# Mutating a minibinder against a DUF2190 family protein

The target is a DUF2190 family protein: MNNTHIVNPCGKAEFAAANAAYTNVAASAGTWNKGPDAVLVWATTNAYIEVGDSPTATSASTPIPANTIVLFKVPPGVTDTWSVSAIQIAANGTVYAKPINQG

The starting binder is: SSKKEKRLEKEADKTLDKWFKFFEENGIEYEVEVHLDLDKNRLELEFDFPKSGGSVIQLFKADD

Predicted structure:
């Protein structure tokens, strides 16, 4: 099997970009239906990021550096809606996320 | 294709420097893999984080 079909799960209405402000308390950005296989994420400060069903980022989540666009895979096991959660490493900030299909 | 490969490596080196500084400043344990796909003019940096079990990807493409 060698074909990847182009789907339009990234239409602005359904899979719009989202953002959330985080502190030392985790925040969650977006509420998207399953469909996209990836999400672009960036944060204004260094942050721990978690993607999935009802995520709650902690210091055990994936760290990313500030102002860096990073690609996360959407976990294949999401069964309902999914989101991106962020919590600060050292400073308050804002996480931005946009669902995409790699492709 | 040699020019595209050198451009990909140069951009990847800049990004690696940013990530390594971030890792060092924050005491982050990591593993990095480099994947070069010359047929698609792509280079991928995959960062894996043993503590969290998570991973992230940085993508680079040579053509515009």
């Amino acid at each position: 099997m060698n074909n990847t079909h182009i789907v339009n799960p990234c239409g602005k209405a359904e899979f719009a970009a989202a953002n959330a402000a985080y502190t030392n308390v985790a925040a969650s950005a977006g509420t998207w239906n399953k469909g996209p296989d990836a999400v672009l994420v960036w944060a204004t400060t260094n942050a721990y990021i978690e993607v999935g069903d009802s995520p709650t980022a902690t210091s055990a989540s994936t760290p990313i550096p500030a102002n860096t666009i990073v690609l996360f895979k959407v976990p294949p096991g999401v069964t309902d809606t999914w989101s991106v959660s962020a919590i600060q490493i050292a400073a308050n900030g804002t996480v931005y996320a946009k669902p995409i299909n790699q492709g | 294709s040699s020019k595209k490969e050198k451009r990909l490596e140069k951009e990847a080196d800049k990004t690696l420097d940013k990530w390594f500084k971030f890792f060092e400043e924050n005491g982050i344990e990591y593993e990095v893999e480099v994947h070069l796909d010359l047929d698609k003019n792509r280079l991928e940096l995959e960062f894996d984080f043993p503590k969290s079990g998570g991973s992230v990807i940085q993508l680079f493409k040579a053509d515009d």

Every structure and binding effect described here is computed, and none has been measured.

## The third strand and the helix

Q: What happens when V56I and I57M go together into the binder's third strand?

A: The variant scores below the parent sequence, the best design so far, which here is the starting binder. Originally V56 rests on target V70 and F72, while I57 lies against target L71 and pairs with it through a backbone hydrogen bond. The replacements are still hydrophobic, yet the variant has no reliable docked position. Shape may matter here, though neither mutation can be singled out.

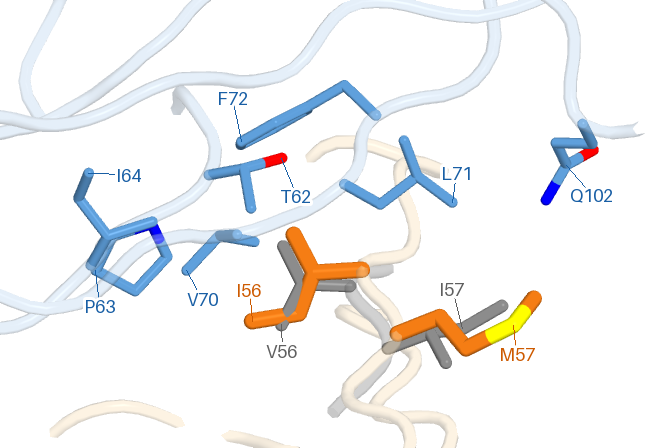
V56I and I57M near target V70, L71 and F72, with old side chains in gray, new ones in orange and target residues in blue. The close-ups each come from a single predicted structure, whose polar contacts are dashed; some don't hold up in repeat predictions, and the text doesn't count them.

Q: How does F22H, in the binder's helix, fare?

A: Predicted affinity decreases. F22 sits against target N46, P63, I64, P65 and I89, a largely nonpolar patch, and with histidine the complex cannot be modelled confidently. The smaller, more polar ring is probably a poor match for that surface.

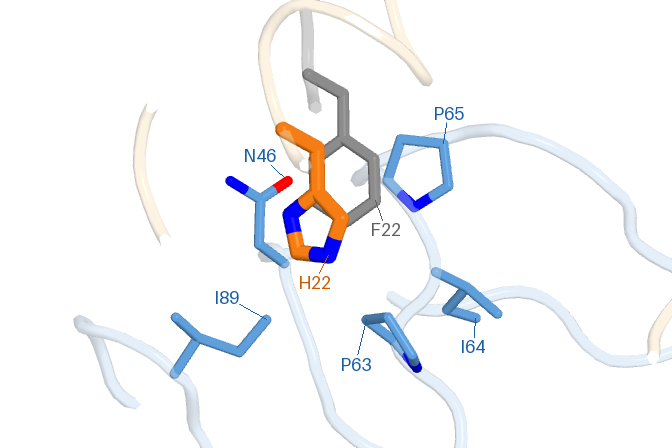
F22H beside target N46, P63, I64, P65 and I89.

## The binder's loop and its neighbors

Q: What about G54Q in the loop, together with K61E in the third strand?

A: This pair is strongly favored by the calculation and becomes the parent sequence. G54 only grazes target T62, whereas Q54 hydrogen-bonds to it and leans on target F72. K61 has no lasting contact, but E61 meets target I6. Binder S52 also gains a hydrogen bond and packing with target T62, and binder L59 reaches target I6. Both ends of the strand seem better seated, but the credit cannot be divided between the mutations.

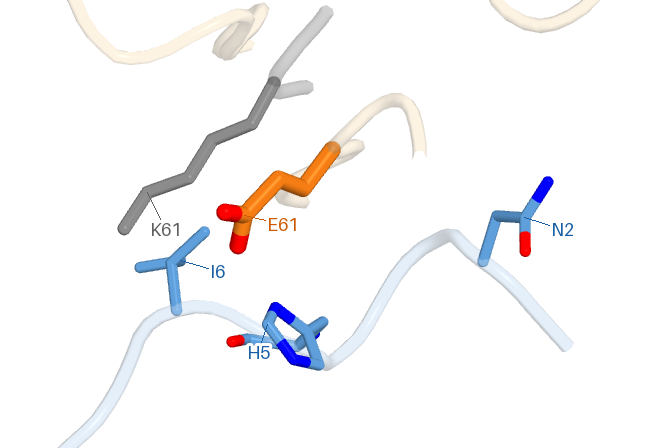
K61E near target N2, H5 and I6.

Q: What follows from W19D in the helix and R42F in the second strand?

A: The variant ranks far lower. In the parent, W19 covers target P65, T68 and V70, and R42 lies against target I6. No trustworthy arrangement emerges after the change. Trading a large aromatic ring for a short, charged side chain on a mostly nonpolar surface is a plausible cause, although R42F may contribute.

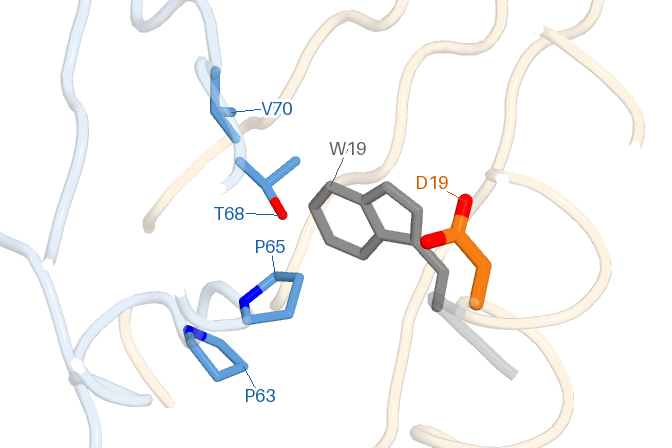
W19D, overlaid on the earlier design's pose, near target P63, P65, T68 and V70.

Q: How do Q54F and the third-strand mutation F60T compare with the parent?

A: They score below it. F54 merely brushes target T62, giving up the glutamine's hydrogen bond there and its contact with target F72. F60 only skims target N2 and N3, and T60 holds no contact. Phenylalanine's side chain cannot replace that hydrogen bond, which may explain the decline.

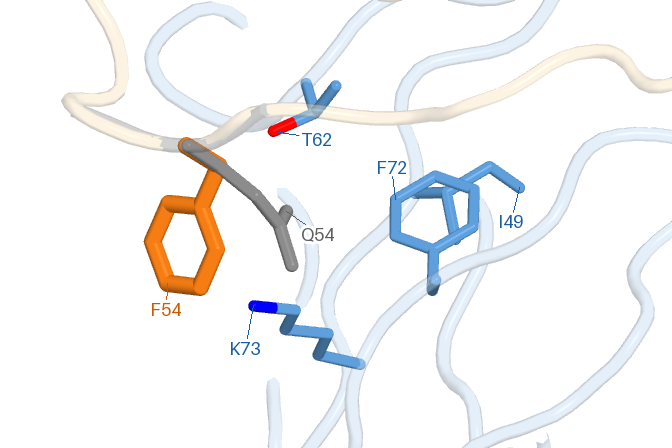
Q54F among target I49, T62, F72 and K73.

## Along the paired strand

Q: What does F60A do alone?

A: The ranking is essentially unchanged, so the parent stays. The ring's faint contact with target N2 and N3 disappears, as does binder E61's contact with target I6. Neither seems important, which hints that Q54F is the costlier half of the previous pair, although threonine is not alanine.

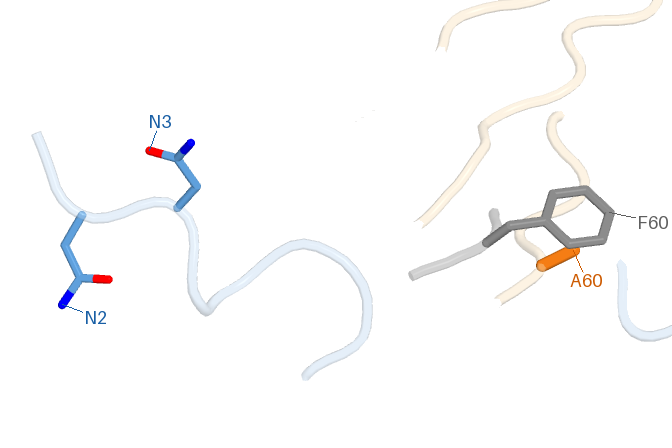
F60A near target N2 and N3.

Q: And V56I without a partner?

A: It is disfavored by the calculation. I56 keeps the contacts with target V70 and F72 and adds T62. Binder K51 reaches target A60, and binder L59 moves from target I6 to H5. Touching more of the target does not guarantee a better fit, and the extra carbon may crowd the space beside the paired strands.

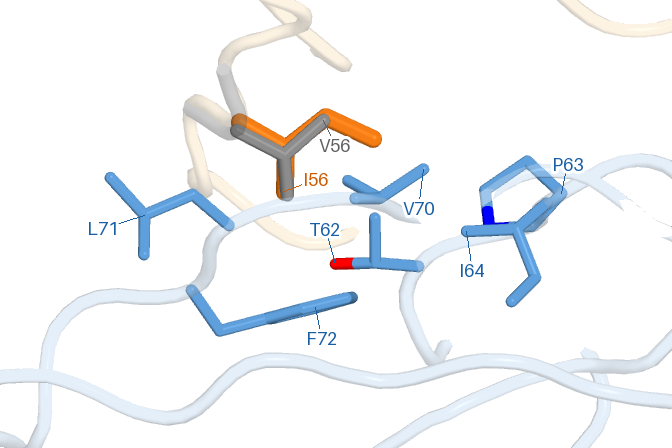
V56I against target T62, V70 and F72.

Q: What does V56A do at the same spot?

A: Predicted affinity increases sharply, and this variant becomes the parent sequence, retaining G54Q and K61E. Where valine presses on target V70 and F72, alanine sits only lightly against target T62, I64, V70, L71 and F72. Around it, binder W19 gains target I64 and binder K51 gains target A60. Q54 exchanges its earlier hydrogen bond to target T62 and its contact with F72 for a hydrogen bond to the backbone of target V51, while its own backbone bonds to T62. With alanine ahead of valine, and valine ahead of isoleucine, a small side chain probably lets the neighbors settle better.

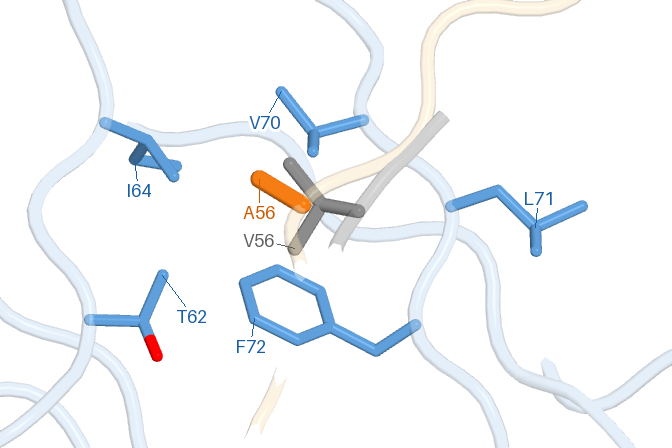
V56A surrounded by target T62, I64, V70, L71 and F72.

## Around the target's termini and nonpolar patch

Q: What is the effect of L59R in the third strand?

A: It scores about level with the parent and is not kept. L59 rests on target I6, while R59 turns to target Q102, lying against it and hydrogen-bonding to both its side chain and its backbone. Binder E61 loses the contact it has with target H5 in the current parent. The polar gains may simply offset the lost packing.

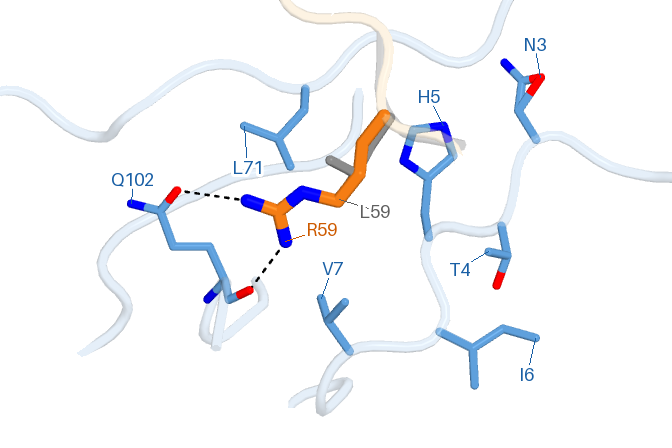
L59R near target H5, I6, L71 and Q102.

Q: What if the loop mutation S52A accompanies L59R?

A: Predicted affinity barely moves. R59 again trades target I6 for Q102. A52 still touches target S61 and T62 but lacks the hydroxyl that bonds to T62. Binder K51 lets go of target A60, and binder E61 of target H5. Since L59R alone is neutral, the serine's hydrogen bond appears dispensable.

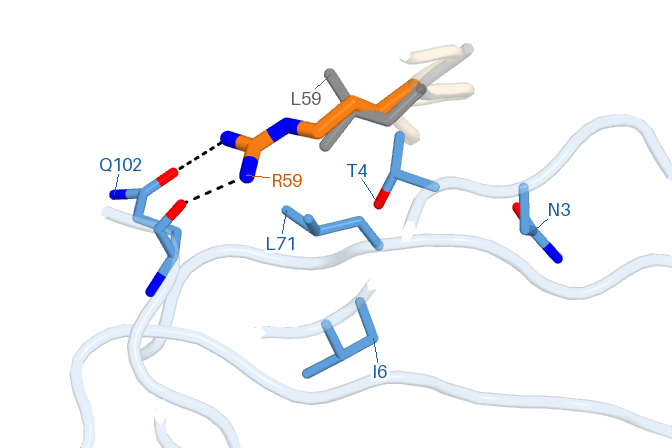
L59R near target I6, L71 and Q102.

Q: Where do F22Y in the helix and F49L in the loop leave the design?

A: They rank much lower, and the binder's placement becomes uncertain. In the parent, F22 and F49 both lie against target P63, with F49 also on target T62. Tyrosine brings a hydroxyl to a mostly nonpolar patch, and leucine removes a flat ring. Either could disturb this cluster.

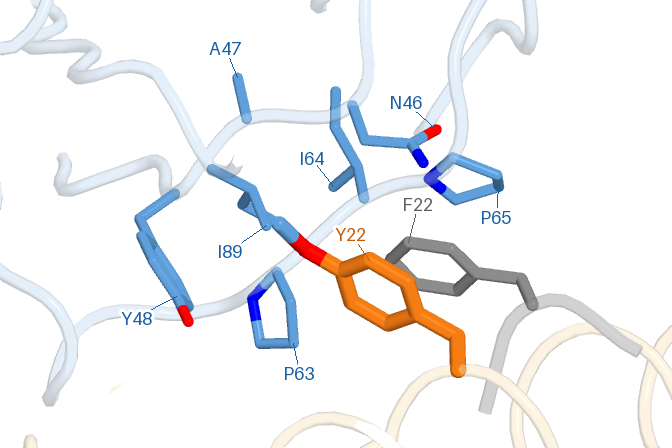
F22Y near target N46, P63, I64, P65 and I89.

Q: How does L59R fare with A62V, farther along the strand?

A: The calculation has no real preference between this variant and the parent. R59 leaves target I6 and hydrogen-bonds to target Q102, and binder E61 again loses target H5. Neither alanine nor valine at binder position 62 keeps hold of the target, so little effect there is understandable.

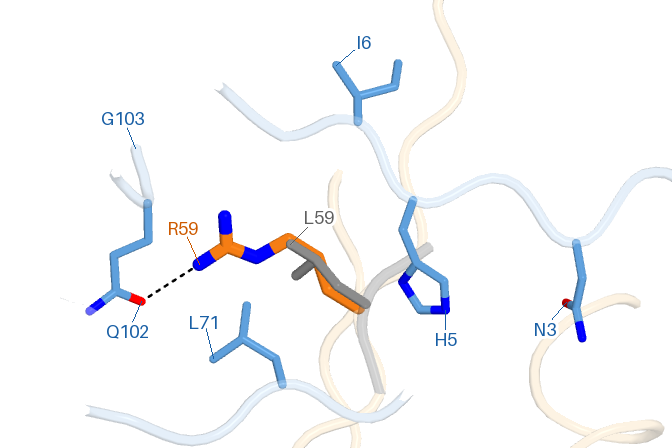
L59R among target H5, I6, Q102 and G103.

Q: What comes of A56K with E61A?

A: Predicted affinity decreases steeply, and no dependable complex is modelled. The parent's A56 fits lightly beside target V70 and F72, and E61 touches target H5. That H5 contact is lost harmlessly in other variants, so suspicion falls on the long, charged lysine in a tight, nonpolar space, though it is not tested alone.

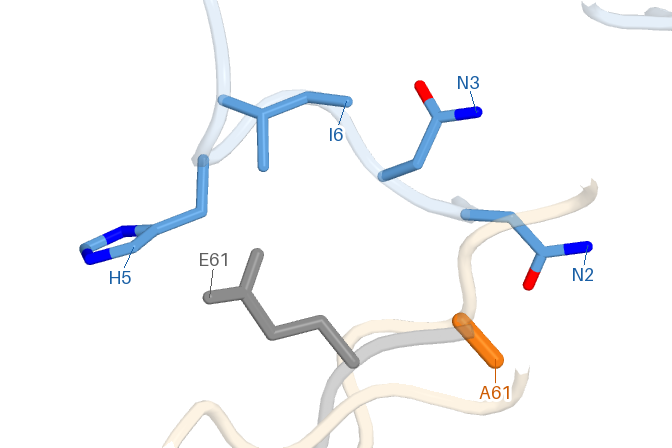
E61A, overlaid on the earlier design's pose, near target N2, N3, H5 and I6.

Q: What does R42Y change in the second strand?

A: The score stays about the same. Tyrosine rests on target I6 just as arginine does. Both offer a long stretch of carbon atoms, so arginine's charge seems unnecessary. Tolerance of a ring here also points toward W19D as the trouble in the earlier W19D and R42F pair.

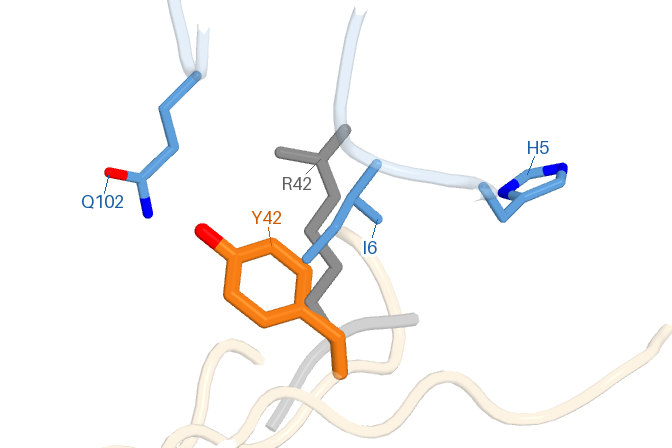
R42Y near target H5, I6 and Q102.

Q: How about F22W in the helix with K51D in the loop?

A: The pair is heavily disfavored by the calculation. The parent has F22 on the patch around target P63 and K51 on target A60, but the variant finds no convincing way to dock. Tryptophan may be too bulky, and aspartate shortens the loop side chain and reverses its charge. Their effects cannot be separated.

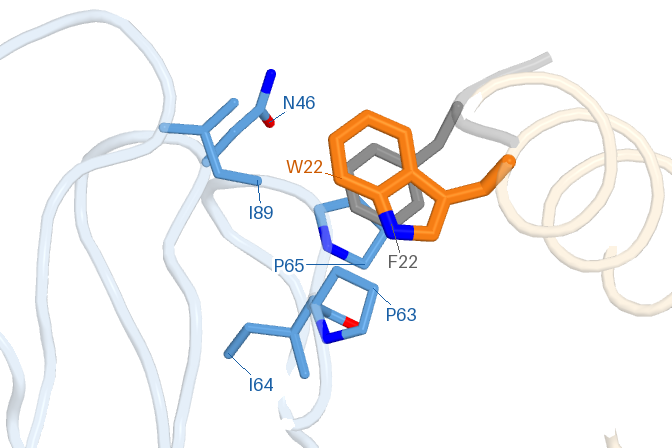
F22W beside target N46, P63, I64, P65 and I89.

Q: And L59M?

A: It ranks alongside the parent. Methionine gives up leucine's contact with target I6 and only grazes target L71 and Q102, while binder E61 loses target H5. As with arginine, this end of the strand seems able to rearrange at little cost.

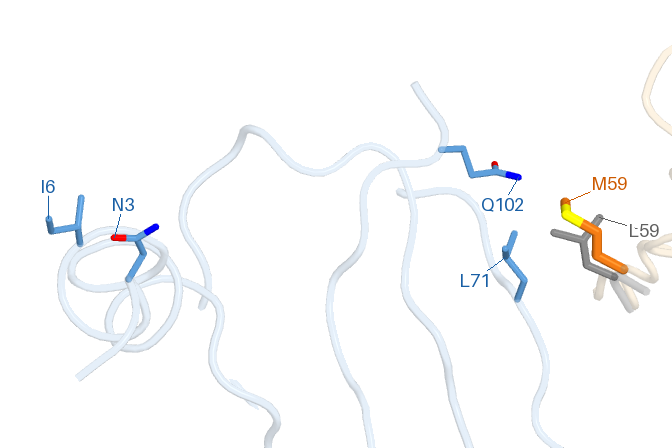
L59M near target N3, I6, L71 and Q102.

## The loop beside target V51 and T62

Q: What happens with Q54N and F60V?

A: The variant scores far below the parent, and the binder shifts on the target. Q54 lies against target V51 and bonds to its backbone, whereas N54 bonds to target T62 and the backbone of target A60. Binder A56 now presses on target F72, binder K51 loses target A60, and binder S52 loses target S61 and its hydrogen bond to T62. Neither F60 nor V60 holds a contact. Asparagine, one carbon shorter, may fail to reach V51 and pull the loop out of place, though F60V could share the blame.

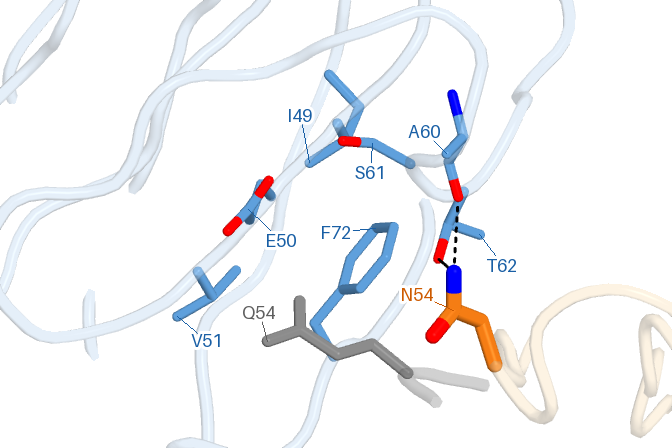
Q54N near target V51, A60, S61 and T62.

Q: How do K51E and Q54Y, both in the loop, compare?

A: They rank far lower, with no reliable binding geometry. In the parent, K51 touches target A60 and Q54 engages target V51 and T62. Tyrosine lacks glutamine's slim, flexible amide, and glutamate adds negative charge in the region of target E50. Either could be responsible.

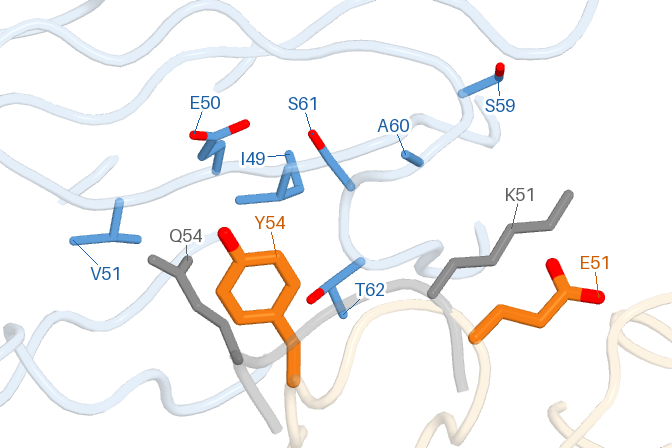
Q54Y and K51E near target E50, V51, A60 and T62.

## What this target wants

The best design carries G54Q, V56A and K61E. It ranks far higher than the start, and its interface is predicted with confidence.

Its sequence is: SSKKEKRLEKEADKTLDKWFKFFEENGIEYEVEVHLDLDKNRLELEFDFPKSGQSAIQLFEADD

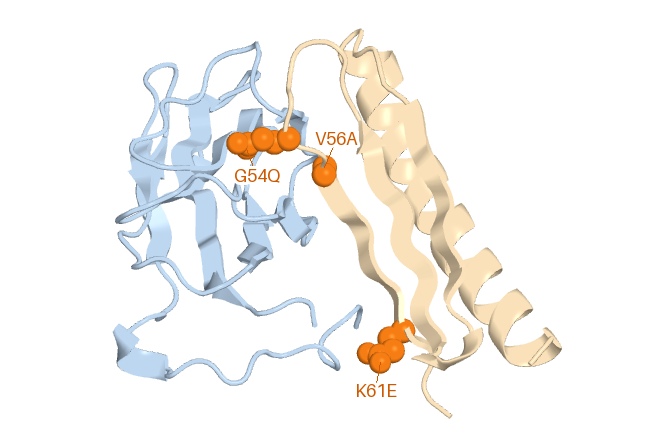
The final complex, with the target pale blue, the binder pale orange and the side chains that differ from the start shown as orange spheres.

The predictions favor aromatic side chains on the target's nonpolar surface from P63 to V70, supplied by binder W19, F22 and F49, with I28 alongside. Every variant that alters those rings ranks lower, though only F22H is tested alone. Binder K18 adds hydrogen bonds to target N67 and T68, and binder I57 pairs its backbone with target L71.

Beside that pairing, the calculation prefers a small side chain at binder position 56, with alanine the best tried. At position 54, glutamine appears to offer the right reach and polarity for the backbone of target V51, although it never changes alone. Binder positions 42, 52, 59, 60 and 62 tolerate at least some substitution, and new hydrogen bonds to target Q102 bring no predicted gain.

The predictions argue against bulk at binder position 56 and histidine at 22. Less certainly, because these mutations come in pairs, they also discourage charge at 19 or 56, larger rings at 22, aromatic or shortened side chains at 54, and acidic residues at 51.